Client: The target is a HypC/HybG/HupF family hydrogenase formation chaperone from Bacillota.

Target sequence: MCLGVPGKILQIMEHGVARVDVDGNQTDISIKLTPEVELGQFVLIHAGFAMEIIDQEVAEETMYLLKELLQYEE

Starting antibody Fv, numbered sequentially along each chain: VH: EVTLKESGPALVKPTQTLTLTCTFSGFSLSTSIFKFGWIRQPPGKALEWLAEIYFIDLKIYNPSLKNRLTISKDTSKNQVVLTMTNMDPVDTATYYCARSTRKGIGVWGQGTMVTVSS VL: DIQMTQSPSSLSASVGDRVTITCLASEDIDNYLAWYQQKPGKAPKLLIYAADRLQSGVPSRFSGSGSGTDYTLTISSLQPEDFATYYCQQYSKLPITFGGGTKVEIK

Here is the predicted structure of the unmutated complex.
């Protein structure tokens, strides 16, 4: 809940939808909360929405932290 | 440029509680993704990781010391605090705060020497 | 816990020598390995992360290699400022753990 999932914008589509890459997997999300986002930018994803535009360094670090936390709980 | 500075007592008596504070500059705890931790080094010995805290307030402790350690953050003061209970002479060491990322521990404080003796 | 066995514990070398330090992990750490330099009275300084990636500002005479459980730090031509203690550290699994250190001394 507190930590969003980072994704890279691969395609901007109609009706406030974008296709994103999340750790090599593609999915579609709403960009209605970040309508200024551009192709190739990174976002934090929560509940199917892009919540914030972030730079690549933040995206890579966030993915690292997510993977570490999942590994720790095992 | 991010810098870290440890503060706390240089001398602690056995059984007392140690409180160490790490103060950050060039970095805001309220607006950044971070993972900060504490590492100690007894004189002439290897480094030992103690604890870390994530920006989402998740706290992780070295299992061998878990019942003695508490880590917390104070975003308004740009500080991370370590508390270690029931100090013993074997806990005599230099204590470092550190910022770690996927690129290892790139930023260390200068360290603070804590001696535990009567 | 992942144990890090570092060798040698100390070595003597001359300026210009090629120095090699090894670090063995008790299990596969998937290149999540860092190397640090520490001079007396100072905090450790990061040299190498992710087994072979050079930290910004670190001279190119330092290099890292290895995979799995076996890792190596190499100093291609030792300089006067390189006399220090070197530590490896795994960050694949918590708790993070360090090697015992290698003291590099002037001959």
């Amino acid at each position: 809940m507190c930590l969003g999932v980072p994704g890279k914008i691969l395609q901007i589509m109609e009706h406030g939808v974008a296709r994103v890459d999340v750790d090599g997997n593609q999915t579609d999300i709403s960009i209605k909360l970040t309508p200024e986002v551009e192709l190739g930018q990174f976002v934090l994803i929560h509940a199917g929405f892009a919540m914030e535009i972030i730079d690549q360094e933040v995206a890579e670090e966030t993915m690292y932290l997510l993977k570490e936390l999942l590994q720790y709980e095992e | 440029e991010v810098t870290l500075k440890e503060s706390g007592p240089a001398l602690v008596k056995p059984t007392q509680t140690l409180t160490l504070t790490c103060t950050f500059s060039g970095f805001s705890l309220s607006t950044s993704i971070f993972k900060f931790g504490w590492i100690r080094q007894p004189p002439g010995k290897a480094l030992e990781w103690l604890a870390e805290i994530y920006f989402i307030d998740l706290k992780i402790y070295n299992p061998s010391l878990k019942n003695r350690l508490t880590i917390s953050k104070d975003t308004s003061k740009n500080q991370v605090v370590l508390t270690m209970t029931n100090m013993d002479p074997v806990d005599t060491a230099t204590y470092y705060c550190a910022r770690s990322t996927r690129k290892g521990i790139g930023v260390w404080g200068q360290g603070t020497m804590v001696t535990v003796s009567s | 816990d992942i144990q890090m066995t570092q060798s040698p514990s100390s070595l003597s070398a001359s300026v210009g020598d090629r120095v090699t330090i090894t670090c063995l992990a008790s299990e596969d750490i998937d290149n999540y390995l860092a190397w640090y330099q520490q001079k007396p009275g100072k905090a450790p300084k990061l040299l190498i992360y992710a087994a072979d990636r050079l930290q910004s500002g670190v001279p190119s005479r330092f290099s890292g290699s290895g995979s799995g459980t076996d890792y190596t730090l190499t100093i291609s031509s030792l300089q006067p400022e390189d006399f220090a203690t070197y530590y490896c550290q795994q960050y694949s699994k918590l708790p993070i753990t360090f090697g015992g250190g290698t003291k590099v001394e002037i001959k």

Consultant: The structures and effects discussed here are all computed predictions, with no binding measurements behind them.

Client: The first round pairs VH K35Y with VH I56F. K35 rests against target L65 and forms a salt bridge with E68, while I56 only grazes target L3 and L69. Estimate whether the pair improves, impairs or maintains binding.

Consultant: It likely impairs binding, so the starting design remains our reference, the best so far. The variant has no reliable pose from which to read contacts. Losing the charge pair with E68 is a plausible cost, but either substitution could be responsible.

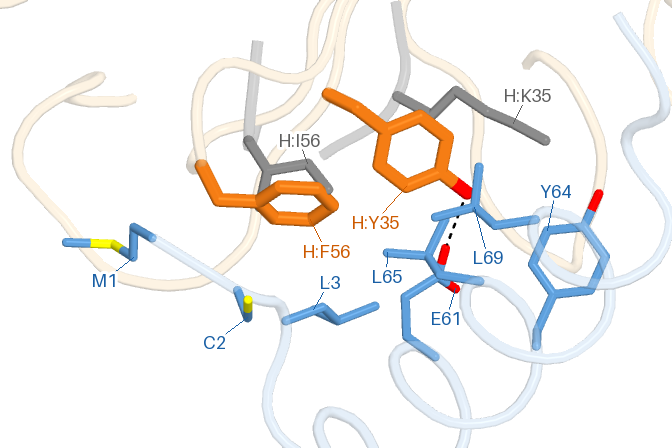
VH K35Y and I56F near target M1, C2, L3, E61, Y64, L65 and L69, with old side chains gray, new ones orange and target residues blue. Here and below, any dashes link polar atoms that lie close in one sampled model; the text counts only contacts that most of the models share.

Client: VH L58, in CDR-H2, lies against target L69. If we make VH L58A, do we lose affinity?

Consultant: No, we are predicted to gain it, and L58A joins the reference. Alanine still reaches L69, and VH I56 now settles against that leucine too. The smaller side chain may give the loop room to fit the target helix more closely.

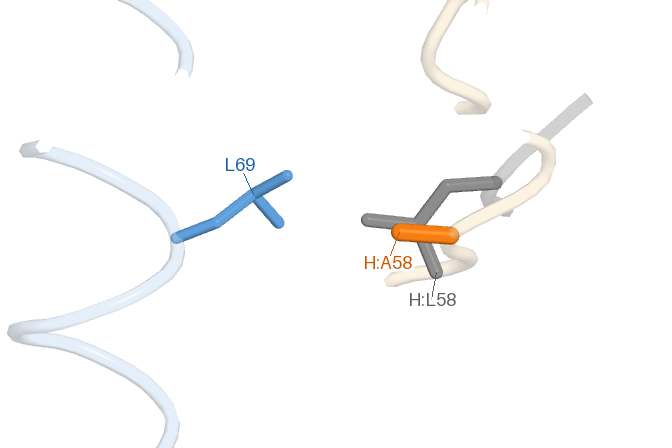
VH L58A beside target L69.

Client: I'm deciding whether to order VH I56M with VL Y91L. I56 now contacts target L3 and L69, and Y91 just brushes target Y64. Does this variant bind better or worse than the reference?

Consultant: Worse; predicted binding drops. M56 keeps L69 but loses L3, while L91 gains a backbone hydrogen bond to Y64. Branched isoleucine may fit between the two leucines better than flexible methionine, though the VL change could also contribute.

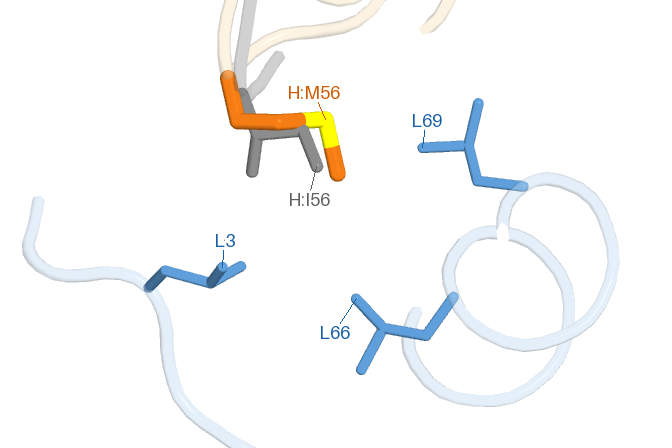
VH I56M among target L3, L66 and L69.

Client: VH Y54 lies across target L65 and L69 and hydrogen bonds to E68, and VL Y32 leans on target Y64. Which direction does affinity move with VH Y54L plus VL Y32R?

Consultant: Nowhere much in the prediction, so the reference stands. L54 keeps both leucine contacts without the hydrogen bond, and R32 finds no lasting partner. VH K35 adds a hydrogen bond to target Y64 and contact with E68, while VL S92 adds a backbone hydrogen bond to target Q71. These gains may offset the losses.

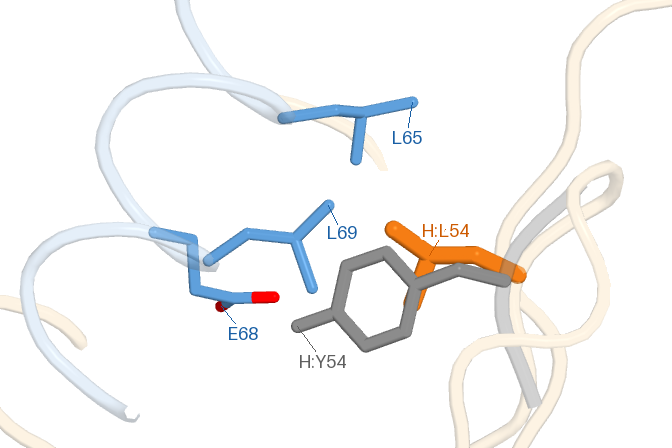
VH Y54L facing target L65, E68 and L69.

Client: VH R102, in CDR-H3, forms salt bridges with target E57, E60 and E61, presses against E60 and Y64, and makes a backbone hydrogen bond to E61. Weaker or stronger: the binder with VH R102S?

Consultant: Neither, as modelled, and the reference keeps arginine. Serine retains the backbone bond and the Y64 contact and adds its own hydrogen bond to E61. The salt bridges go, as does VH T101's contact with E61. A small hydroxyl side chain can apparently compensate in this setting.

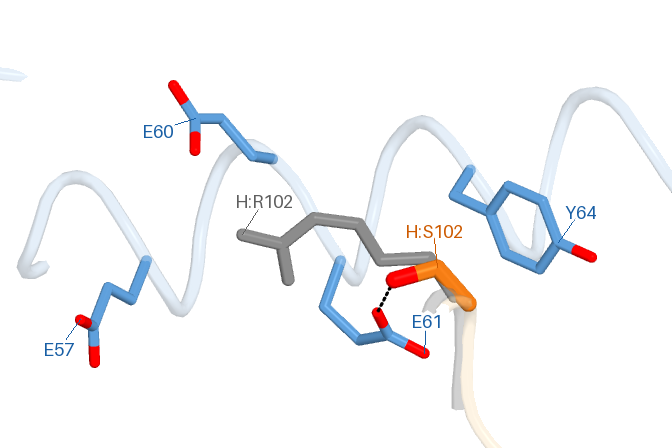
VH R102S with target E57, E60, E61 and Y64.

Client: The next round combines VH F55L and VH R102Y. F55 sits against target L65, and R102 holds the three glutamates and Y64. What is your estimate for binding?

Consultant: Likely much impaired. L55 has no stable contact. Y102 lies along the same four target residues and keeps the backbone bond, but forms no salt bridges. VH K35 loses target L65, VH I56 trades target L69 for M1, and VL Y91 engages target Y64. The hydrophobic contacts seem disturbed, but neither substitution can be singled out.

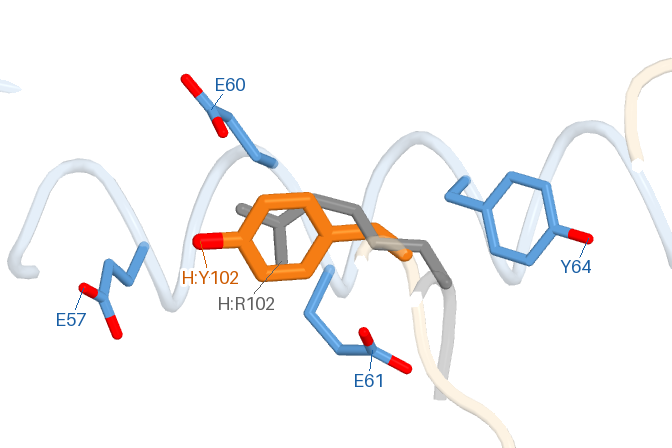
VH R102Y with target E57, E60, E61 and Y64.

Client: VH S100 only skims target E61, and VL S92 has no consistent target contact. If we make VH S100D and VL S92G, do we lose affinity?

Consultant: No, computed affinity rises, and both are carried forward with L58A. The contacts don't explain it, since D100 still only skims E61 and G92 has no regular partner. An effect on the shape of CDR-H3 or CDR-L3 is possible, and the credit belongs to the pair.

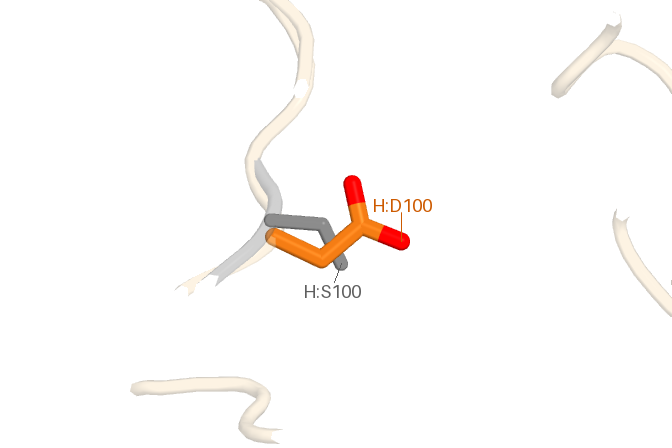
VH S100D, with no target residue near enough to be drawn.

Client: VH S32, in CDR-H1, makes glancing contact with target M1. If I order VH S32V, should I expect better or worse binding than the new reference?

Consultant: Worse; binding is expected to drop. Valine makes no sustained target contact, and so small a contact change hardly explains the result. The loop may accommodate a small polar residue more easily than a branched hydrophobic one.

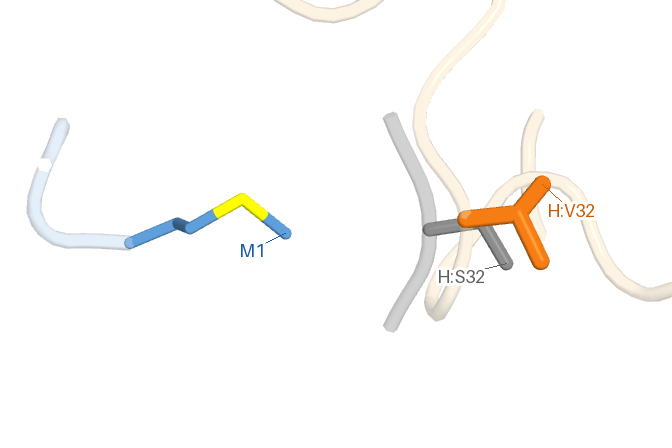
VH S32V near target M1.

Client: Which way does affinity move with VH Y54R plus VL Y32R? Y54 covers target L65 and L69 and bonds to E68, while Y32 now only brushes target Y64.

Consultant: Sharply downward, by the prediction. R54 forms a salt bridge with E68 and a hydrogen bond to the L65 backbone, but gives up the packing against both leucines. R32 again has no lasting partner. VH I33 gains target V58, but VH I56 loses L69, VH E52 comes near the like-charged E68, and a salt bridge from VH K66 to target E74 disappears. Since Y32R is tolerated alongside Y54L, lost hydrophobic packing at VH 54 is the likelier cause, although the reference differs between those rounds.

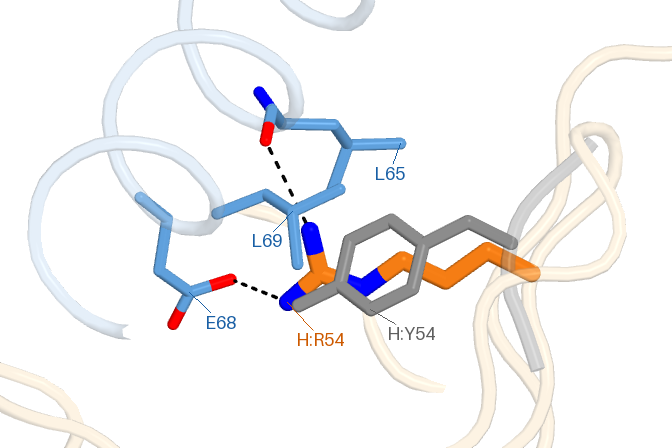
VH Y54R facing target L65, E68 and L69.

Client: VH I33 contacts target M1 and T62, and VL L94 rests on target E68 and Y72. Weaker or stronger with VH I33L and VL L94Y?

Consultant: Much weaker, as modelled. L33 keeps T62 but loses M1, Y94 keeps both partners, and the VH K66 bridge is lost. Altered branching at VH 33 or extra bulk at VL 94 could spoil the fit; this round cannot separate them.

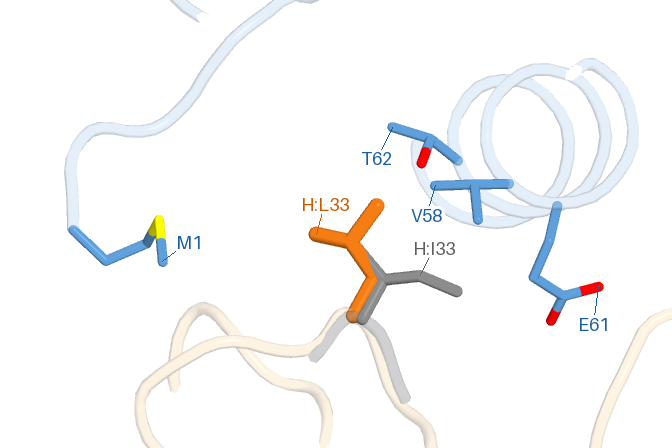
VH I33L among target M1, V58, E61 and T62.

Client: VH R102 still bridges target E57, E60 and E61 and touches Y64. Estimate whether VH R102H improves, impairs or maintains binding.

Consultant: It likely impairs binding severely. Histidine contacts E60, E61 and Y64 and hydrogen bonds to E61, but makes no salt bridges. VH E52 nears target E68 and the VH K66 bridge goes, though VL Y91 gains target Y64 and VL L94 gains Q71. Lost charge alone is an incomplete explanation, because serine is tolerated in the earlier reference. Serine may fit unusually well, or arginine may matter more with VH D100 and VL G92 present.

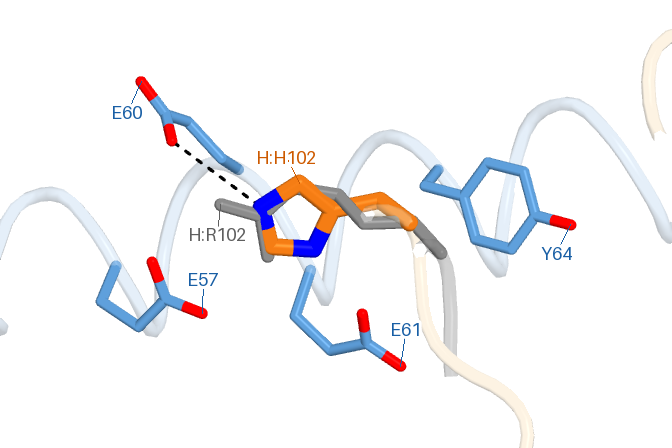
VH R102H with target E57, E60, E61 and Y64.

Client: VH F34 scarcely reaches target L65, and VL L94 sits on target E68 and Y72. Do we lose affinity with VH F34M plus VL L94W?

Consultant: Yes, predicted affinity falls. Both new residues keep the old contacts, while VH I33 gains target V58 and the VH K66 bridge is lost. The contacts offer no clear cause. Tryptophan may be too bulky, or methionine may support CDR-H1 less well.

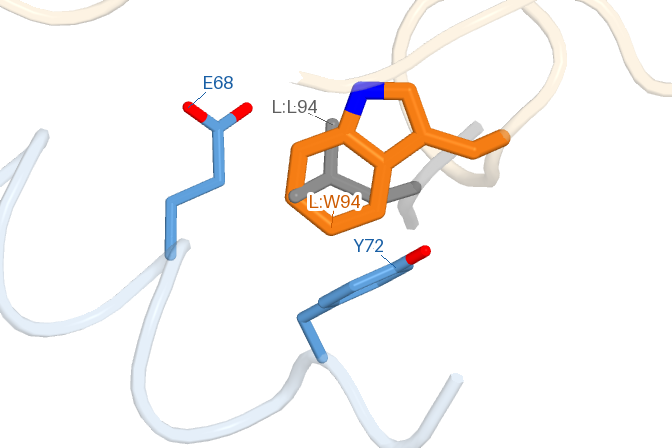
VL L94W against target E68 and Y72.

Client: I'm considering an order for VL L94R alone, replacing that same leucine on target E68 and Y72. Better or worse than the reference?

Consultant: Neither; predicted binding is about the same, and leucine stays. Arginine keeps both contacts, probably through its long aliphatic stem, and adds a salt bridge to E68. That gain may be cancelled by VH E52 approaching E68 and the VH K66 bridge breaking. It also suggests that losing this bridge does not by itself explain the large drops elsewhere.

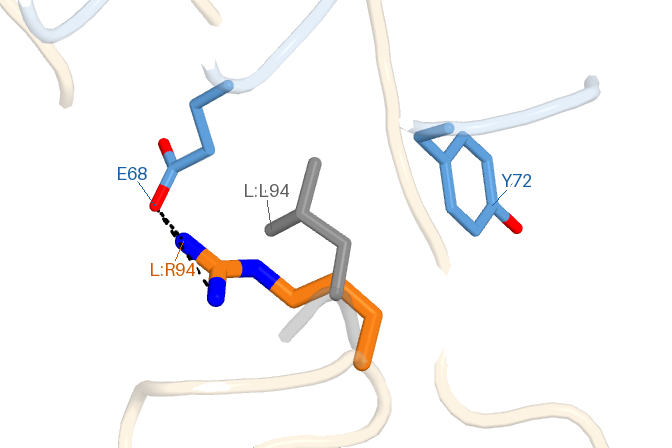
VL L94R against target E68 and Y72.

Client: VH K35 touches target L65 and pairs with E68. Which direction does affinity move with VH K35I?

Consultant: Steeply downward in the prediction, with no dependable pose to inspect. Isoleucine offers hydrophobic surface but cannot pair with E68. Together with the first round, this suggests that lysine's reach and charge help anchor the helix, perhaps also by easing repulsion between VH E52 and target E68.

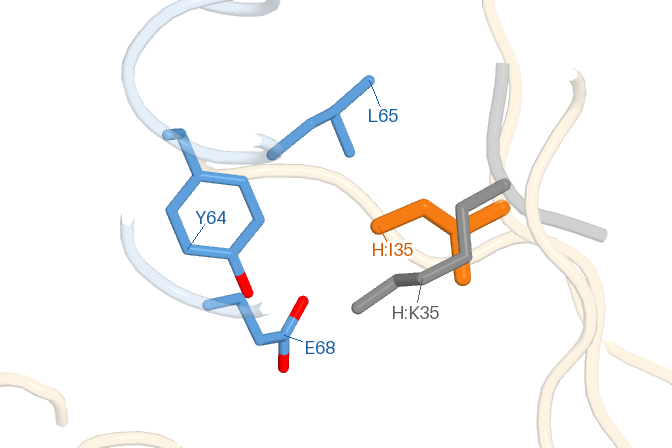
VH K35I near target Y64, L65 and E68.

Client: Back to VH R102, with its glutamate bridges, its backbone bond to target E61 and its Y64 contact. Weaker or stronger with VH R102N?

Consultant: Far weaker, as computed. Asparagine touches E61 and Y64 but has neither the salt bridges nor the backbone bond. VL Y91 gains target Y64, and the VH K66 bridge goes. As with histidine, a neutral polar group seems a poor stand-in for arginine in this reference, where serine is untested.

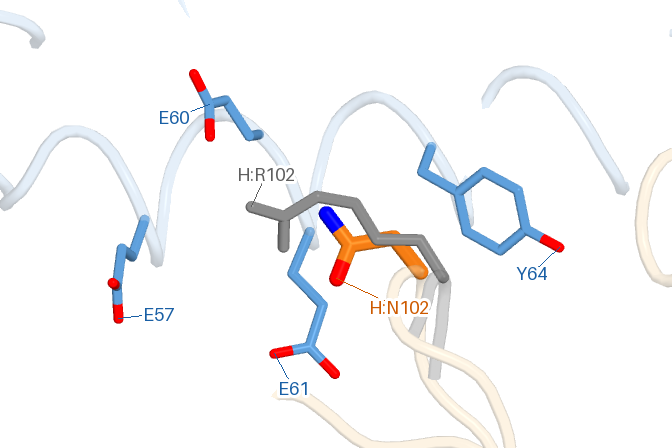
VH R102N with target E57, E60, E61 and Y64.

Client: VH F55 lies against target L65. Does VH F55Y improve, impair or maintain binding, in your estimate?

Consultant: It likely improves binding, and it enters the reference. Tyrosine keeps the ring against L65. No new contact explains the gain, though its hydroxyl may suit a partly exposed position.

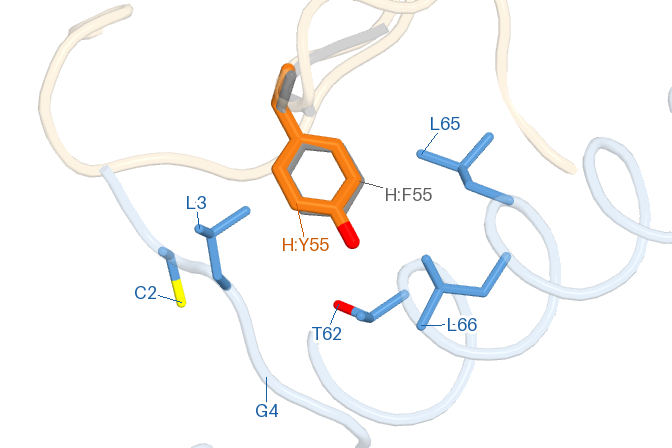
VH F55Y among target C2, L3, G4, T62, L65 and L66.

Client: Which design comes out best overall?

Consultant: The one carrying VH F55Y, L58A and S100D with VL S92G. It is predicted to bind far better than the starting design, and its interface is modelled with confidence.

Final sequence: VH: EVTLKESGPALVKPTQTLTLTCTFSGFSLSTSIFKFGWIRQPPGKALEWLAEIYYIDAKIYNPSLKNRLTISKDTSKNQVVLTMTNMDPVDTATYYCARDTRKGIGVWGQGTMVTVSS VL: DIQMTQSPSSLSASVGDRVTITCLASEDIDNYLAWYQQKPGKAPKLLIYAADRLQSGVPSRFSGSGSGTDYTLTISSLQPEDFATYYCQQYGKLPITFGGGTKVEIK

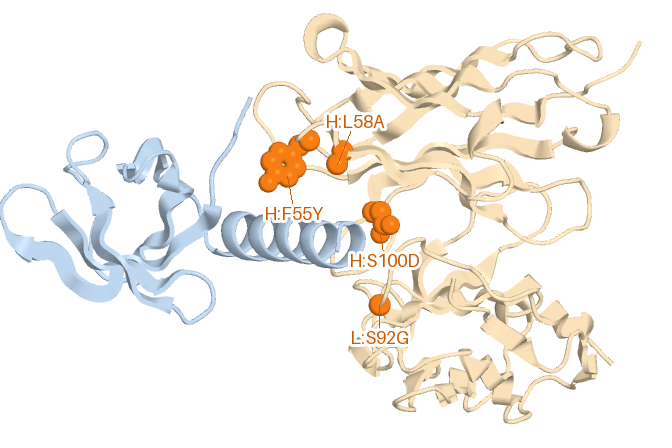
The whole final complex, with the target pale blue, the binder pale orange and side chains that differ from the start as orange spheres.

Client: What does this target want from a binder?

Consultant: The predictions favor positive charge opposite the glutamates of its helix and hydrophobic side chains over the leucines and tyrosines. VH K35 pairs with target E68, VH R102 with E57, E60 and E61, and VH K103 with E57, while VH I33 and T101 rest against E61.

Over target L3, L65 and L69, they favor a snug CDR-H2, with tyrosine or possibly leucine at VH 54, tyrosine at 55, isoleucine at 56 and a small alanine at 58. VH I60 and VL L94 cover target Y72, with arginine tolerated at VL 94. They also prefer serine at VH 32 and the pairing of VH D100 with VL G92, despite little direct contact.

They argue against replacing VH K35 or putting histidine or asparagine at VH 102. With less certainty, because those substitutions come in pairs, they also disfavor arginine at VH 54 and large aromatics at VL 94.